Our target is a DUF4440 domain-containing protein. The site we are looking at is one face of a helix, together with the neighboring strands and loops.

Here is the target: MRRYARQAIFAILLPLSTVAAQQPLSPQLPSQSSHSSALDPLAVPSAVSPLAQPSASPGVLFLYDLEHRFAASVAAGGGKAFATWFADDAVALNNGRPAVLGRGNIAASATWDPHTYQLTWTPQGAQMLPSNDSGFTWGHYEGHSVDQHGQPVVTAGRYITLWKKTADGSWKVVLDASANEPPAAGDCCTLPKP

And here is the starting antibody Fv: VH: EVQLVQSGAEVKKPGSSVKVSCKASGGSFKQDDMSWVRQAPGQGLEWMGVIFVIVGVTNYAQKFQGRVTITADESTSTAYMELSSLRSEDTAVYYCARRHMYKLDGWSWGQGTLVTVSS VL: NFMLTQPHSVSESPGKTVTISCTRSSGSISDNPVQWYQQRPGSAPTTVIYEDDERSSGVPDRFSGSIDSSSNSASLTISGLKTEDEADYYCQSKVYDKAEDVFGGGTKLTVL

Modelled complex:
Amino acid sequence: MRRYARQAIFAILLPLSTVAAQQPLSPQLPSQSSHSSALDPLAVPSAVSPLAQPSASPGVLFLYDLEHRFAASVAAGGGKAFATWFADDAVALNNGRPAVLGRGNIAASATWDPHTYQLTWTPQGAQMLPSNDSGFTWGHYEGHSVDQHGQPVVTAGRYITLWKKTADGSWKVVLDASANEPPAAGDCCTLPKP
Amino acid sequence: EVQLVQSGAEVKKPGSSVKVSCKASGGSFKQDDMSWVRQAPGQGLEWMGVIFVIVGVTNYAQKFQGRVTITADESTSTAYMELSSLRSEDTAVYYCARRHMYKLDGWSWGQGTLVTVSS
Amino acid sequence: NFMLTQPHSVSESPGKTVTISCTRSSGSISDNPVQWYQQRPGSAPTTVIYEDDERSSGVPDRFSGSIDSSSNSASLTISGLKTEDEADYYCQSKVYDKAEDVFGGGTKLTVL
């Protein structure tokens, strides 16, 4: 009988954990304020459904490919694989924790074994910025582990990954961040039918 | 292990359309990318397009833009490729190929579907 | 789009080593990972190498992939060549600005 489950396995680096203190100082949590403006660019009524678009720019398609490769690498290699995707000066922002600055510190924190902690995520959107050398993906993440008593633990939230093309032509994560989801799981986990 | 089973061979007349199916088993279909690749007799592999099933987004090779439609049905774990305005040079074996969201092992390929276009 | 150029055919004796090249015509070979596929006559392709140098499950370690940035090429190397290695081999990469996949023209490997 050994308590071997480590709280550290909670993958402190990645968007994981329910940090209670976060409830919100964010004034945006109480839903979006000011939608009374005449034209919310995000509420384009006739041109585009954000999640049901069957076609996307080549840049967005490229980011989905990057996201897929990133997720597959991490599923196989865990924290060690995760850290290899980051730029030298990257930042990781885990909800309720200090910023982790630089790939060296990200690598030192990203120590999970994929056999005991499983981090997965599902993209729900992407945008390539006008420069075509940076863009972001966002979606839903899940962390699966066991607690110190051997019981299954599932943590979940939103993630944002900011990608940038580096000087050598490769694409790296420059920002990885997590946020809480609404309690009712709103828009995170189901995409509209195309 | 993921298996991809494609619909059977078809013989078509010029000007008609063909729709080839690709049913996936043994994994999560929704989180996968499904590509279509064809191979004319004695020729190399030619990429036609992809669907990113989770977001419902497609991308087509410029050569096939306007003639190809790739779709997916999550409820049956089946991808489809429809090619319209068929010509004799469209005679080929059509393959589906799948990339798993959470498995690094490269593409998994279907058995291929021969489409013959003859007058 | 760029092209991926492979030799049309290569041949070598059993037990020897063969290298199949895949040269990118424009842009850097390092911009996107390179995959390698094996296709035996009458069969669907199967993945041999993905992500430049990773072997797919069940592929013998005598198969290896590499990238040479100075020649702007990828290579598939097969050591200890066996008669069952006789097949067509294709490289593949992605065009960044169009999100399209590109295949090389293919290389017929003959084992004499």
């Amino acid at each position: 009988m050994r308590r071997y489950a480590r709280q550290a396995i909670f993958a402190i680096l990645l968007p994981l954990s329910t940090v209670a203190a976060q409830q919100p100082l964010s004034p945006q949590l109480p839903s979006q304020s000011s939608h009374s403006s005449a034209l919310d660019p995000l509420a384009v009524p006739s041109a585009v459904s954000p999640l049901a678009q069957p076609s996307a720019s080549p840049g967005v398609l490229f980011l989905y490919d990057l996201e897929h490769r990133f997720a597959a690498s991490v599923a196989a290699g865990g924290g060690k694989a995760f850290a290899t995707w980051f730029a030298d000066d990257a930042v990781a922002l885990n909800n309720g924790r200090p910023a982790v600055l630089g790939r060296g510190n990200i690598a030192a924190s990203a120590t999970w074994d994929p056999h005991t902690y499983q981090l997965t995520w599902t993209p729900q959107g992407a945008q390539m910025l006008p420069s075509n050398d940076s863009g972001f993906t966002w979606g839903h993440y899940e962390g699966h582990s066991v607690d110190q008593h051997g019981q299954p633990v599932v943590t979940a939230g939103r993630y944002i990954t900011l990608w940038k093309k580096t000087a050598d032509g490769s694409w790296k994560v420059v920002l990885d961040a997590s946020a809480n989801e609404p309690p009712a799981a709103g828009d995170c986990c189901t995409l509209p039918k195309p | 292990e993921v298996q991809l089973v494609q619909s059977g061979a078809e013989v078509k007349k010029p000007g008609s359309s063909v729709k080839v199916s690709c049913k996936a088993s043994g994994g999560s279909f929704k989180q996968d990318d499904m590509s279509w690749v064809r191979q004319a007799p004695g020729q190399g592999l030619e990429w036609m397009g992809v669907i990113f099933v989770i977001v419902g987004v497609t991308n087509y090779a410029q050569k096939f833009q306007g003639r190809v439609t790739i779709t997916a049905d999550e409820s049956t774990s089946t991808a489809y490729m429809e090619l319209s305005s068929l010509r004799s040079e469209d005679t080929a074996v059509y393959y589906c190929a799948r990339r798993h969201m959470y498995k690094l092992d490269g593409w998994s390929w279907g058995q291929g579907t021969l489409v013959t276009v003859s007058s | 789009n760029f092209m991926l150029t492979q030799p049309h055919s290569v041949s070598e004796s059993p037990g020897k080593t063969v290298t199949i090249s895949c040269t990118r015509s424009s842009g850097s070979i390092s911009d996107n990972p390179v995959q390698w596929y094996q296709q035996r006559p009458g069969s669907a392709p199967t993945t041999v190498i993905y992500e430049d140098d990773e072997r797919s499950s069940g592929v013998p370690d005598r198969f290896s992939g590499s990238i040479d940035s100075s020649s702007n090429s990828a290579s598939l190397t097969i050591s200890g060549l066996k008669t069952e290695d006789e097949a067509d081999y294709y490289c593949q990469s992605k065009v960044y600005d169009k999100a399209e996949d590109v295949f090389g023209g293919g290389t017929k490997l003959t084992v004499l």

Every structure and outcome you will meet is a prediction, with no binding measurement behind it. Numbering runs sequentially along each chain. Antibody residues are labeled heavy or light, and unlabeled residues belong to the target.

## Design 1

We begin in CDR-H3, with heavy p.Tyr102His and p.Leu104Ala. The tyrosine touches Ala71 and Thr120 and hydrogen-bonds to the Trp121 backbone, while the leucine covers Ala72 and Ser73.

The pair is predicted to improve binding greatly and becomes the working design. The histidine keeps Thr120 and the hydrogen bond, the alanine keeps Ala72, and heavy Met101 gains Glu67 and Trp121 as the pose shifts. Smaller side chains may let the loop settle better.

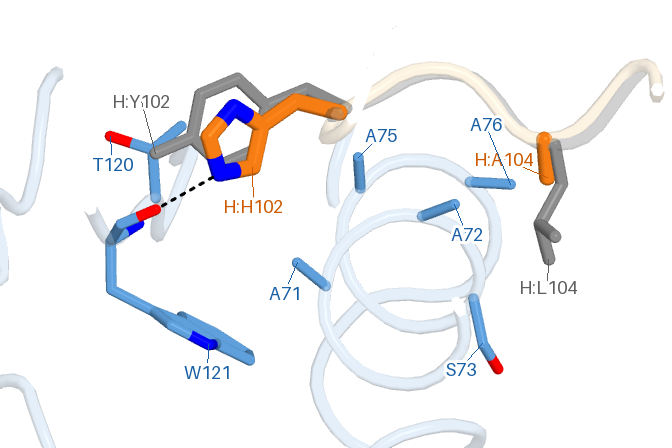
Heavy p.Tyr102His and p.Leu104Ala near Ala72 and Trp121, old binder overlaid on the new pose, with old side chains gray, new ones orange and target residues blue. Dashes in these pictures mark polar contacts in a single prediction; the description keeps to bonds found in a majority of the models.

## Design 2

Next come heavy p.Lys30His, p.Val55His and p.Ala104Met. The lysine has no steady partner, the valine meets Tyr64, and the alanine meets Ala72.

This scores below the working design. Heavy His55 bonds to the Pro123 backbone and the methionine reaches Ser73 and Ala76, but heavy Met101 loses Glu67 and Trp121, and heavy His102 loses its hydrogen bond. Added bulk may unseat CDR-H3.

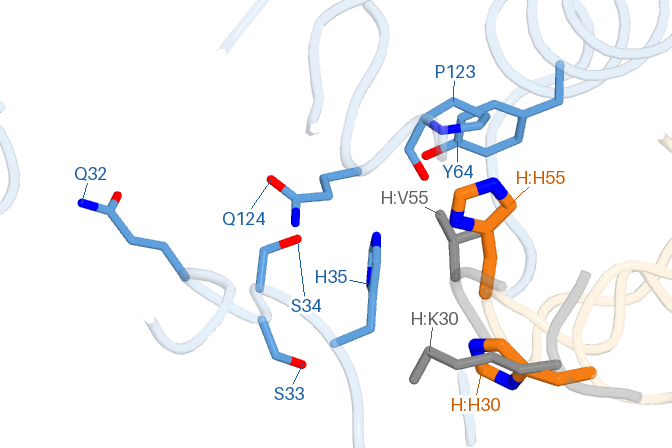
Heavy p.Val55His and p.Lys30His, with Tyr64, Pro123 and Gln124.

## Design 3

Now take light p.Lys94Asn and p.Tyr96Met. The lysine rests against Asp65, and the tyrosine touches Phe62 and Trp171 and bonds to the Asn132 backbone.

The result is computed to be strongly unfavorable. Methionine keeps both aromatic neighbors without the bond, and asparagine only grazes Phe62. Losing positive charge beside Asp65 is a plausible cause.

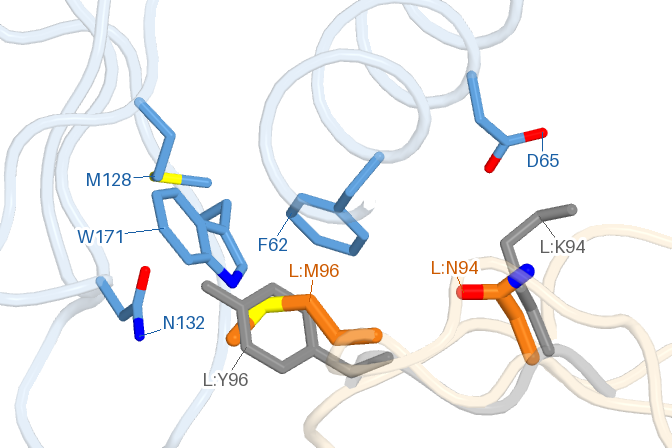
Light p.Tyr96Met and p.Lys94Asn, with Phe62, Asp65 and Trp171.

## Design 4

Heavy p.Lys30Asn and p.Val57Glu replace a lysine without steady contacts and a valine that brushes Ser55, Ala56, Leu61 and Tyr64.

The design scores far below the working design, and no reliable pose emerges. Charge may be unwelcome near Leu61 and Tyr64, but we have no contacts to check.

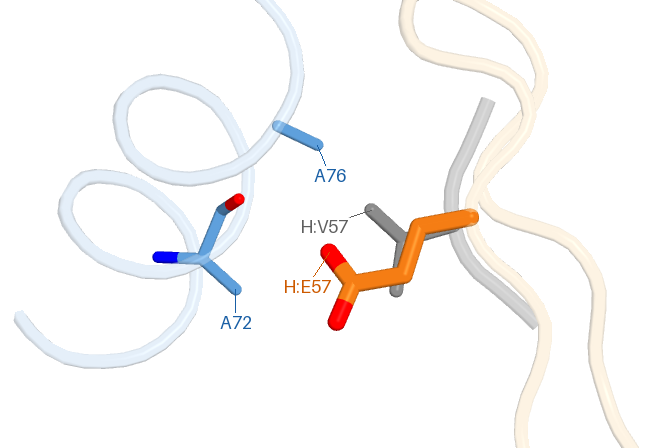
Heavy p.Val57Glu, old binder overlaid on the new pose, with Ala72 and Ala76.

## Design 5

Consider heavy p.Ile54Ser and p.Val55Leu, in CDR-H2. The isoleucine lies against Thr122 and Pro123, the valine against Tyr64.

These swaps are expected to enhance affinity, and we carry both forward. Serine only skims the strand, leucine adds Pro123 and Gln124, and heavy Gln31 now engages His68 and Thr122. Trimming the isoleucine may make room for CDR-H1.

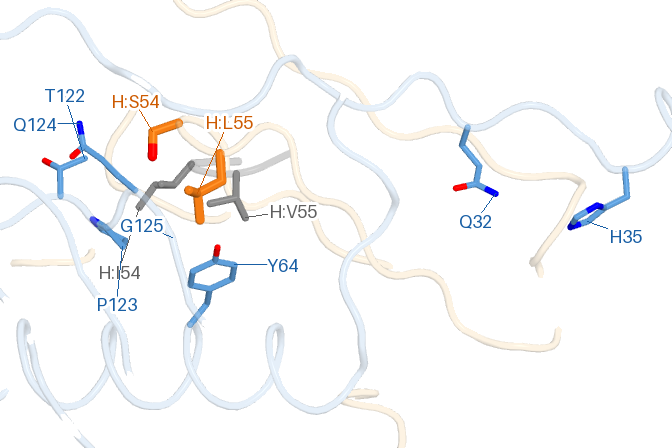
Heavy p.Val55Leu and p.Ile54Ser, with Tyr64, Thr122 and Pro123.

## Design 6

Heavy p.Val53Ile and p.Asn59Ile change a valine with no steady partner and an asparagine touching Leu61.

The pair underperforms in silico. The pose shifts, yet heavy Ile59 still touches Leu61 and heavy Ile53 gains nothing, so the contacts leave this unexplained.

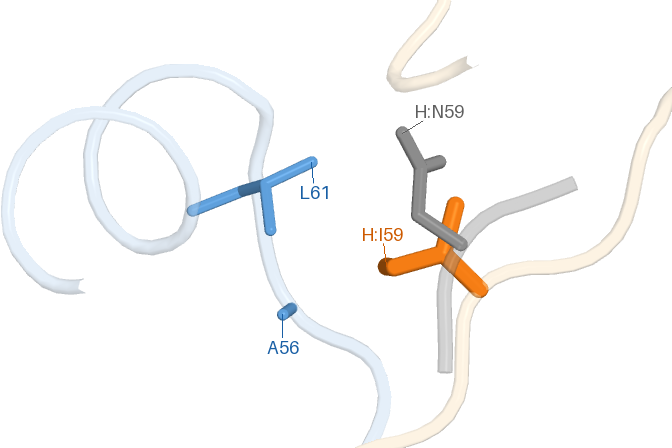
Heavy p.Asn59Ile, with Ala56 and Leu61.

## Design 7

Here we have heavy p.Ile51Val, p.Phe52Tyr and p.Leu55Asp. The isoleucine makes no steady contact, the phenylalanine spans Leu61, Tyr64 and His68, and the leucine meets Tyr64, Pro123 and Gln124.

The trio is predicted to impair binding severely, and its placement is uncertain. Burying a carboxylate and a hydroxyl against this largely nonpolar patch could be costly.

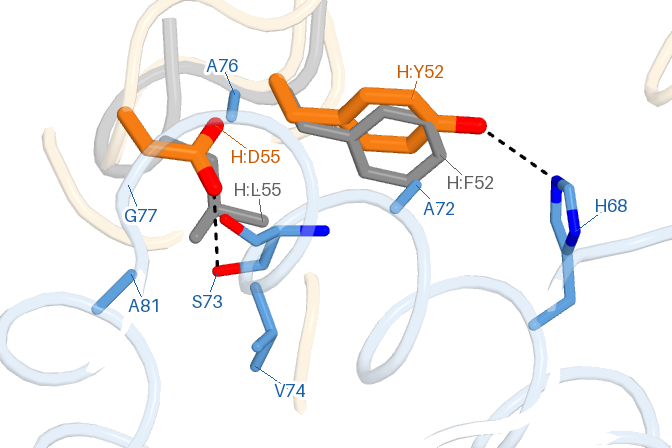
Heavy p.Leu55Asp and p.Phe52Tyr, old binder overlaid on the new pose, with His68 and Ala72.

## Design 8

Heavy p.Leu55Val alone returns that leucine, beside Tyr64, Pro123 and Gln124, to valine.

It is computed to be favorable and becomes the working design. Valine keeps Tyr64 and Gln124, and heavy Ser54 now hydrogen-bonds to the Pro123 backbone, perhaps because its neighbor is shorter. Notice that only this serine separates us from Design 1, so it earns credit of its own.

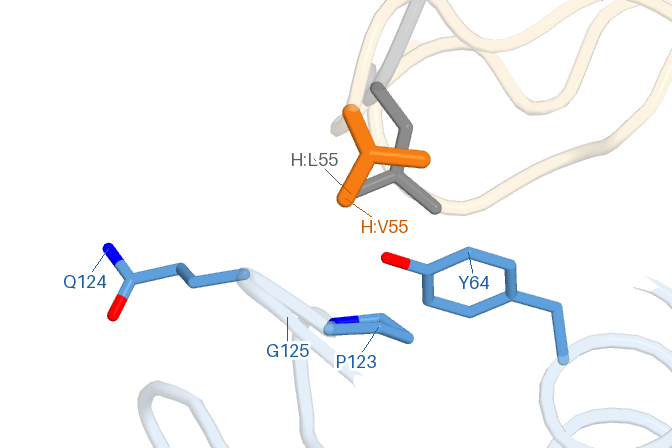
Heavy p.Leu55Val, with Tyr64, Pro123 and Gln124.

## Design 9

Heavy p.Ser54Asp and light p.Tyr96Val replace the serine bonded to Pro123 and the tyrosine contacting Phe62, Trp171 and Asn132.

They are expected to reduce affinity. Aspartate bonds to His68 instead, heavy Gln31 loses His68 and Thr122, and valine retains only Phe62. The aspartate may be displacing CDR-H1.

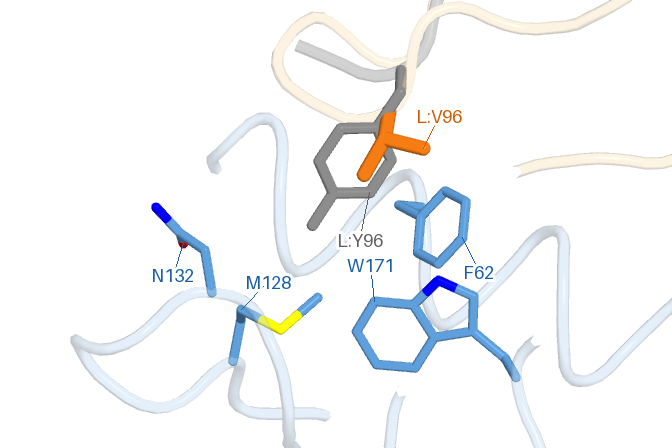
Light p.Tyr96Val, with Phe62, Asn132 and Trp171.

## Design 10

What about heavy p.Asp32Pro and p.Arg99Leu? The aspartate grazes His68, while the arginine lies against it and forms a salt bridge with Asp65.

This underperforms badly in silico. Both new residues touch His68 and leucine adds Arg69, but the bridge disappears and heavy Gln31 loses contacts. Heavy Asp33 now sits close to Asp65, suggesting repulsion with no arginine to offset it.

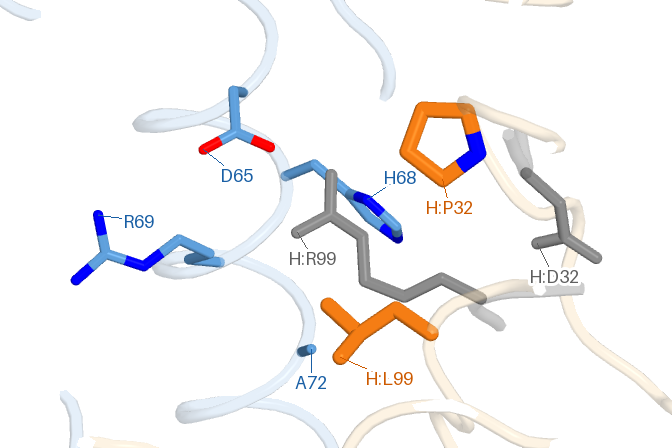
Heavy p.Arg99Leu and p.Asp32Pro, with Asp65, His68 and Arg69.

## Design 11

In CDR-L3 we have light p.Tyr96Arg, p.Lys98Thr and p.Ala99Met. The tyrosine contacts Phe62, Trp171 and Asn132, the lysine brushes Pro58, and the alanine touches Leu61.

This scores above the working design and takes its place. Arginine keeps only Phe62 and threonine stays peripheral, but methionine stretches across Leu61, Phe62 and Asp65. That broader packing may outweigh the tyrosine's lost contacts, though no swap is tested alone.

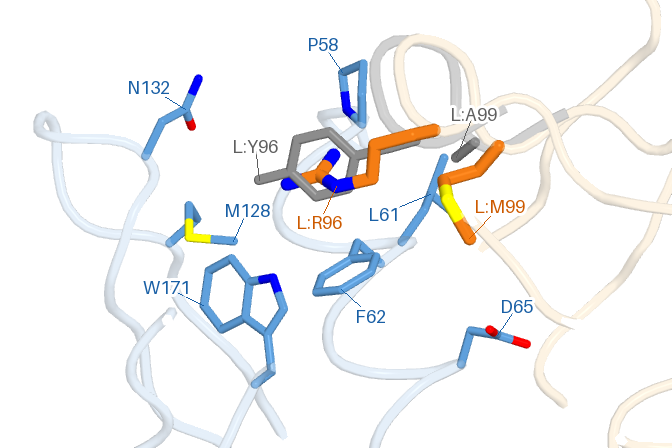
Light p.Tyr96Arg and p.Ala99Met, with Leu61, Phe62 and Asp65.

## Design 12

Heavy p.Ser54Gly, p.Asn59Gly and p.Arg99His alter the residues that bond to Pro123, touch Leu61 and bridge to Asp65, respectively.

The set is computed to be unfavorable. Histidine keeps His68 without the bridge, and the glycines contribute little contact. New hydrogen bonds to Ser55 and Ala56 apparently cannot compensate.

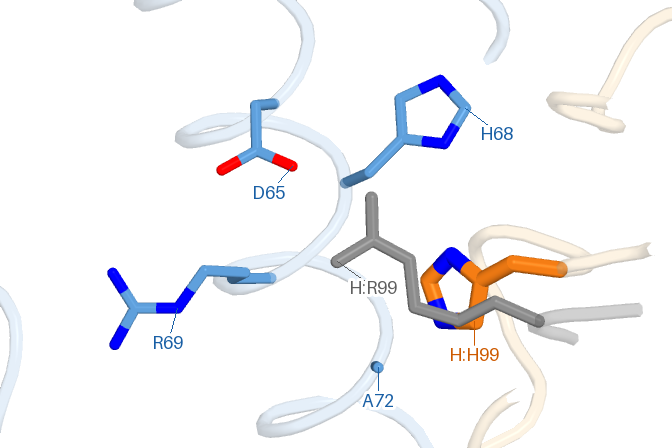
Heavy p.Arg99His, with Asp65 and His68.

## Design 13

Heavy p.Thr58Lys replaces a threonine that just reaches Ala56 and Leu61.

Predicted binding is essentially unchanged, so threonine stays. Lysine makes the same glancing contacts, probably leaving its charge in solvent.

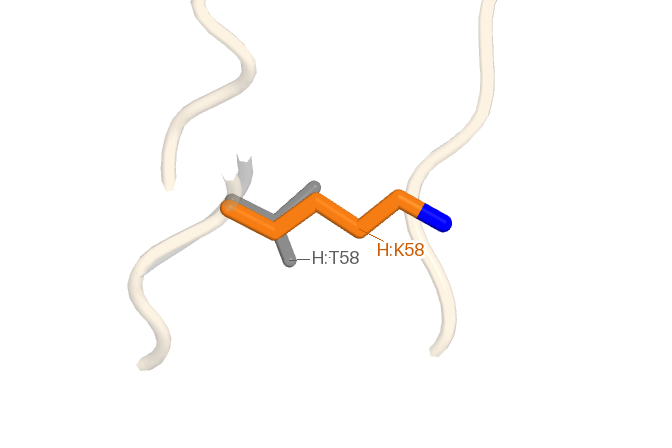
Heavy p.Thr58Lys, with no target residue near enough to draw.

## Design 14

Now take heavy p.Asp33Tyr and light p.Lys94Arg. The aspartate hydrogen-bonds to His68, and the lysine touches Asp65.

The pair is expected to reduce affinity sharply. Tyrosine bonds to Asp65, arginine finds no steady partner, and heavy Lys30 and Gln31 lose contacts as the pose moves. Crowding around Asp65 seems likely.

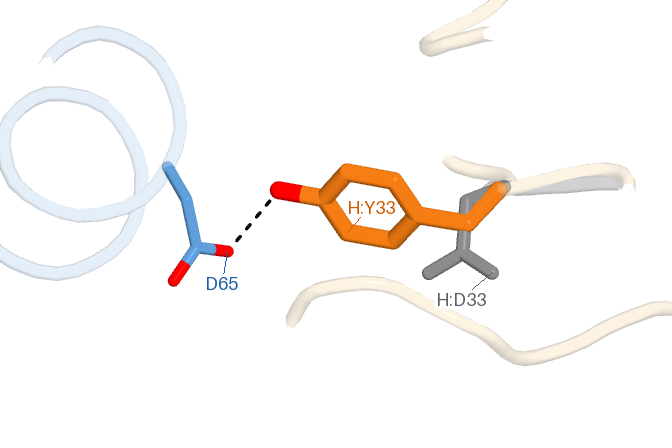
Heavy p.Asp33Tyr, old binder overlaid on the new pose, with Asp65.

## Design 15

Heavy p.Ser54Leu changes only the serine bonded to the Pro123 backbone.

It is predicted to impair binding. Leucine leans on Thr122 and Pro123 but cannot make that bond, while heavy Lys30 loses Thr122 and heavy Gln31 loses bonds to His68 and Trp121. Again, bulk here appears to compete with CDR-H1.

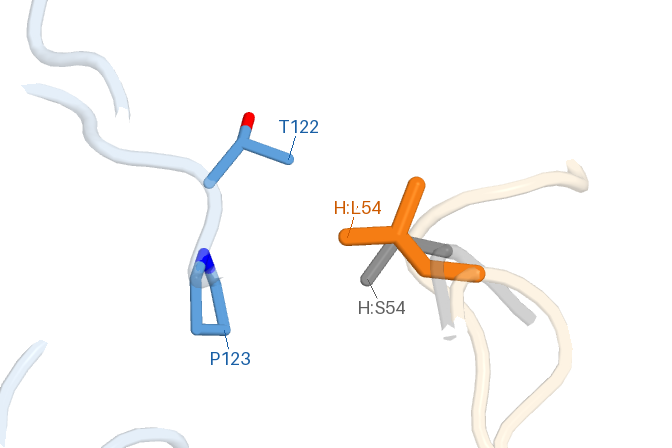
Heavy p.Ser54Leu, with Thr122 and Pro123.

## Design 16

Heavy p.Asp33Asn and p.Gly56Ala replace the aspartate bonded to His68 and a glycine grazing Gln53.

The design scores about level, and neither swap is kept. Alanine has no steady partner, and asparagine touches His68 without the hydrogen bond, suggesting that bond is dispensable.

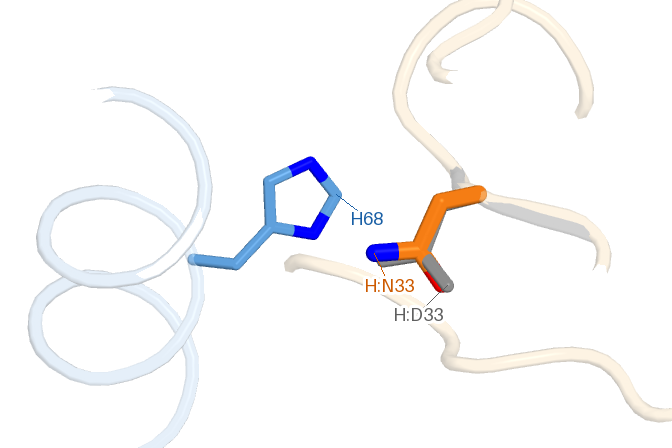
Heavy p.Asp33Asn, with His68.

## What the target wants

The best overall is Design 11, which scores far above the start and has a confidently predicted interface. It carries heavy p.Ile54Ser, p.Tyr102His and p.Leu104Ala, plus light p.Tyr96Arg, p.Lys98Thr and p.Ala99Met.

Here is its sequence: VH: EVQLVQSGAEVKKPGSSVKVSCKASGGSFKQDDMSWVRQAPGQGLEWMGVIFVSVGVTNYAQKFQGRVTITADESTSTAYMELSSLRSEDTAVYYCARRHMHKADGWSWGQGTLVTVSS VL: NFMLTQPHSVSESPGKTVTISCTRSSGSISDNPVQWYQQRPGSAPTTVIYEDDERSSGVPDRFSGSIDSSSNSASLTISGLKTEDEADYYCQSKVRDTMEDVFGGGTKLTVL

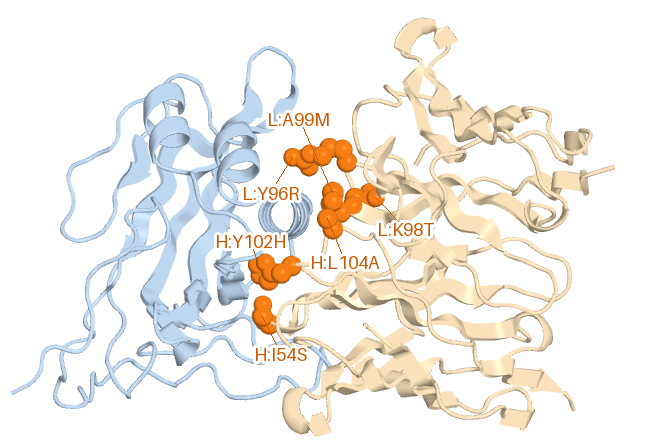
The final complex, target pale blue and binder pale orange, with side chains that differ from the start as orange spheres.

So what do the predictions favor? Along the helix, they favor nonpolar cover for Leu61, Phe62 and Tyr64, supplied by heavy Phe52, heavy Val55 and light Met99. They also favor complementary charges, with heavy Arg99 and light Lys94 at Asp65, and the model pairs light Glu51 with Arg69.

Toward the strand, heavy Met101 packs between His68 and Pro123, while heavy Gln31, Ser54 and His102 offer hydrogen bonds to the target's backbone. The clearest preferences are a small hydroxyl side chain at heavy 54 and valine over leucine at heavy 55.

The cautions are less certain, because they come from combined swaps. The predictions lean against acids at heavy 55 and 57, bulk at heavy 33 and 104, and giving up positive charge beside Asp65.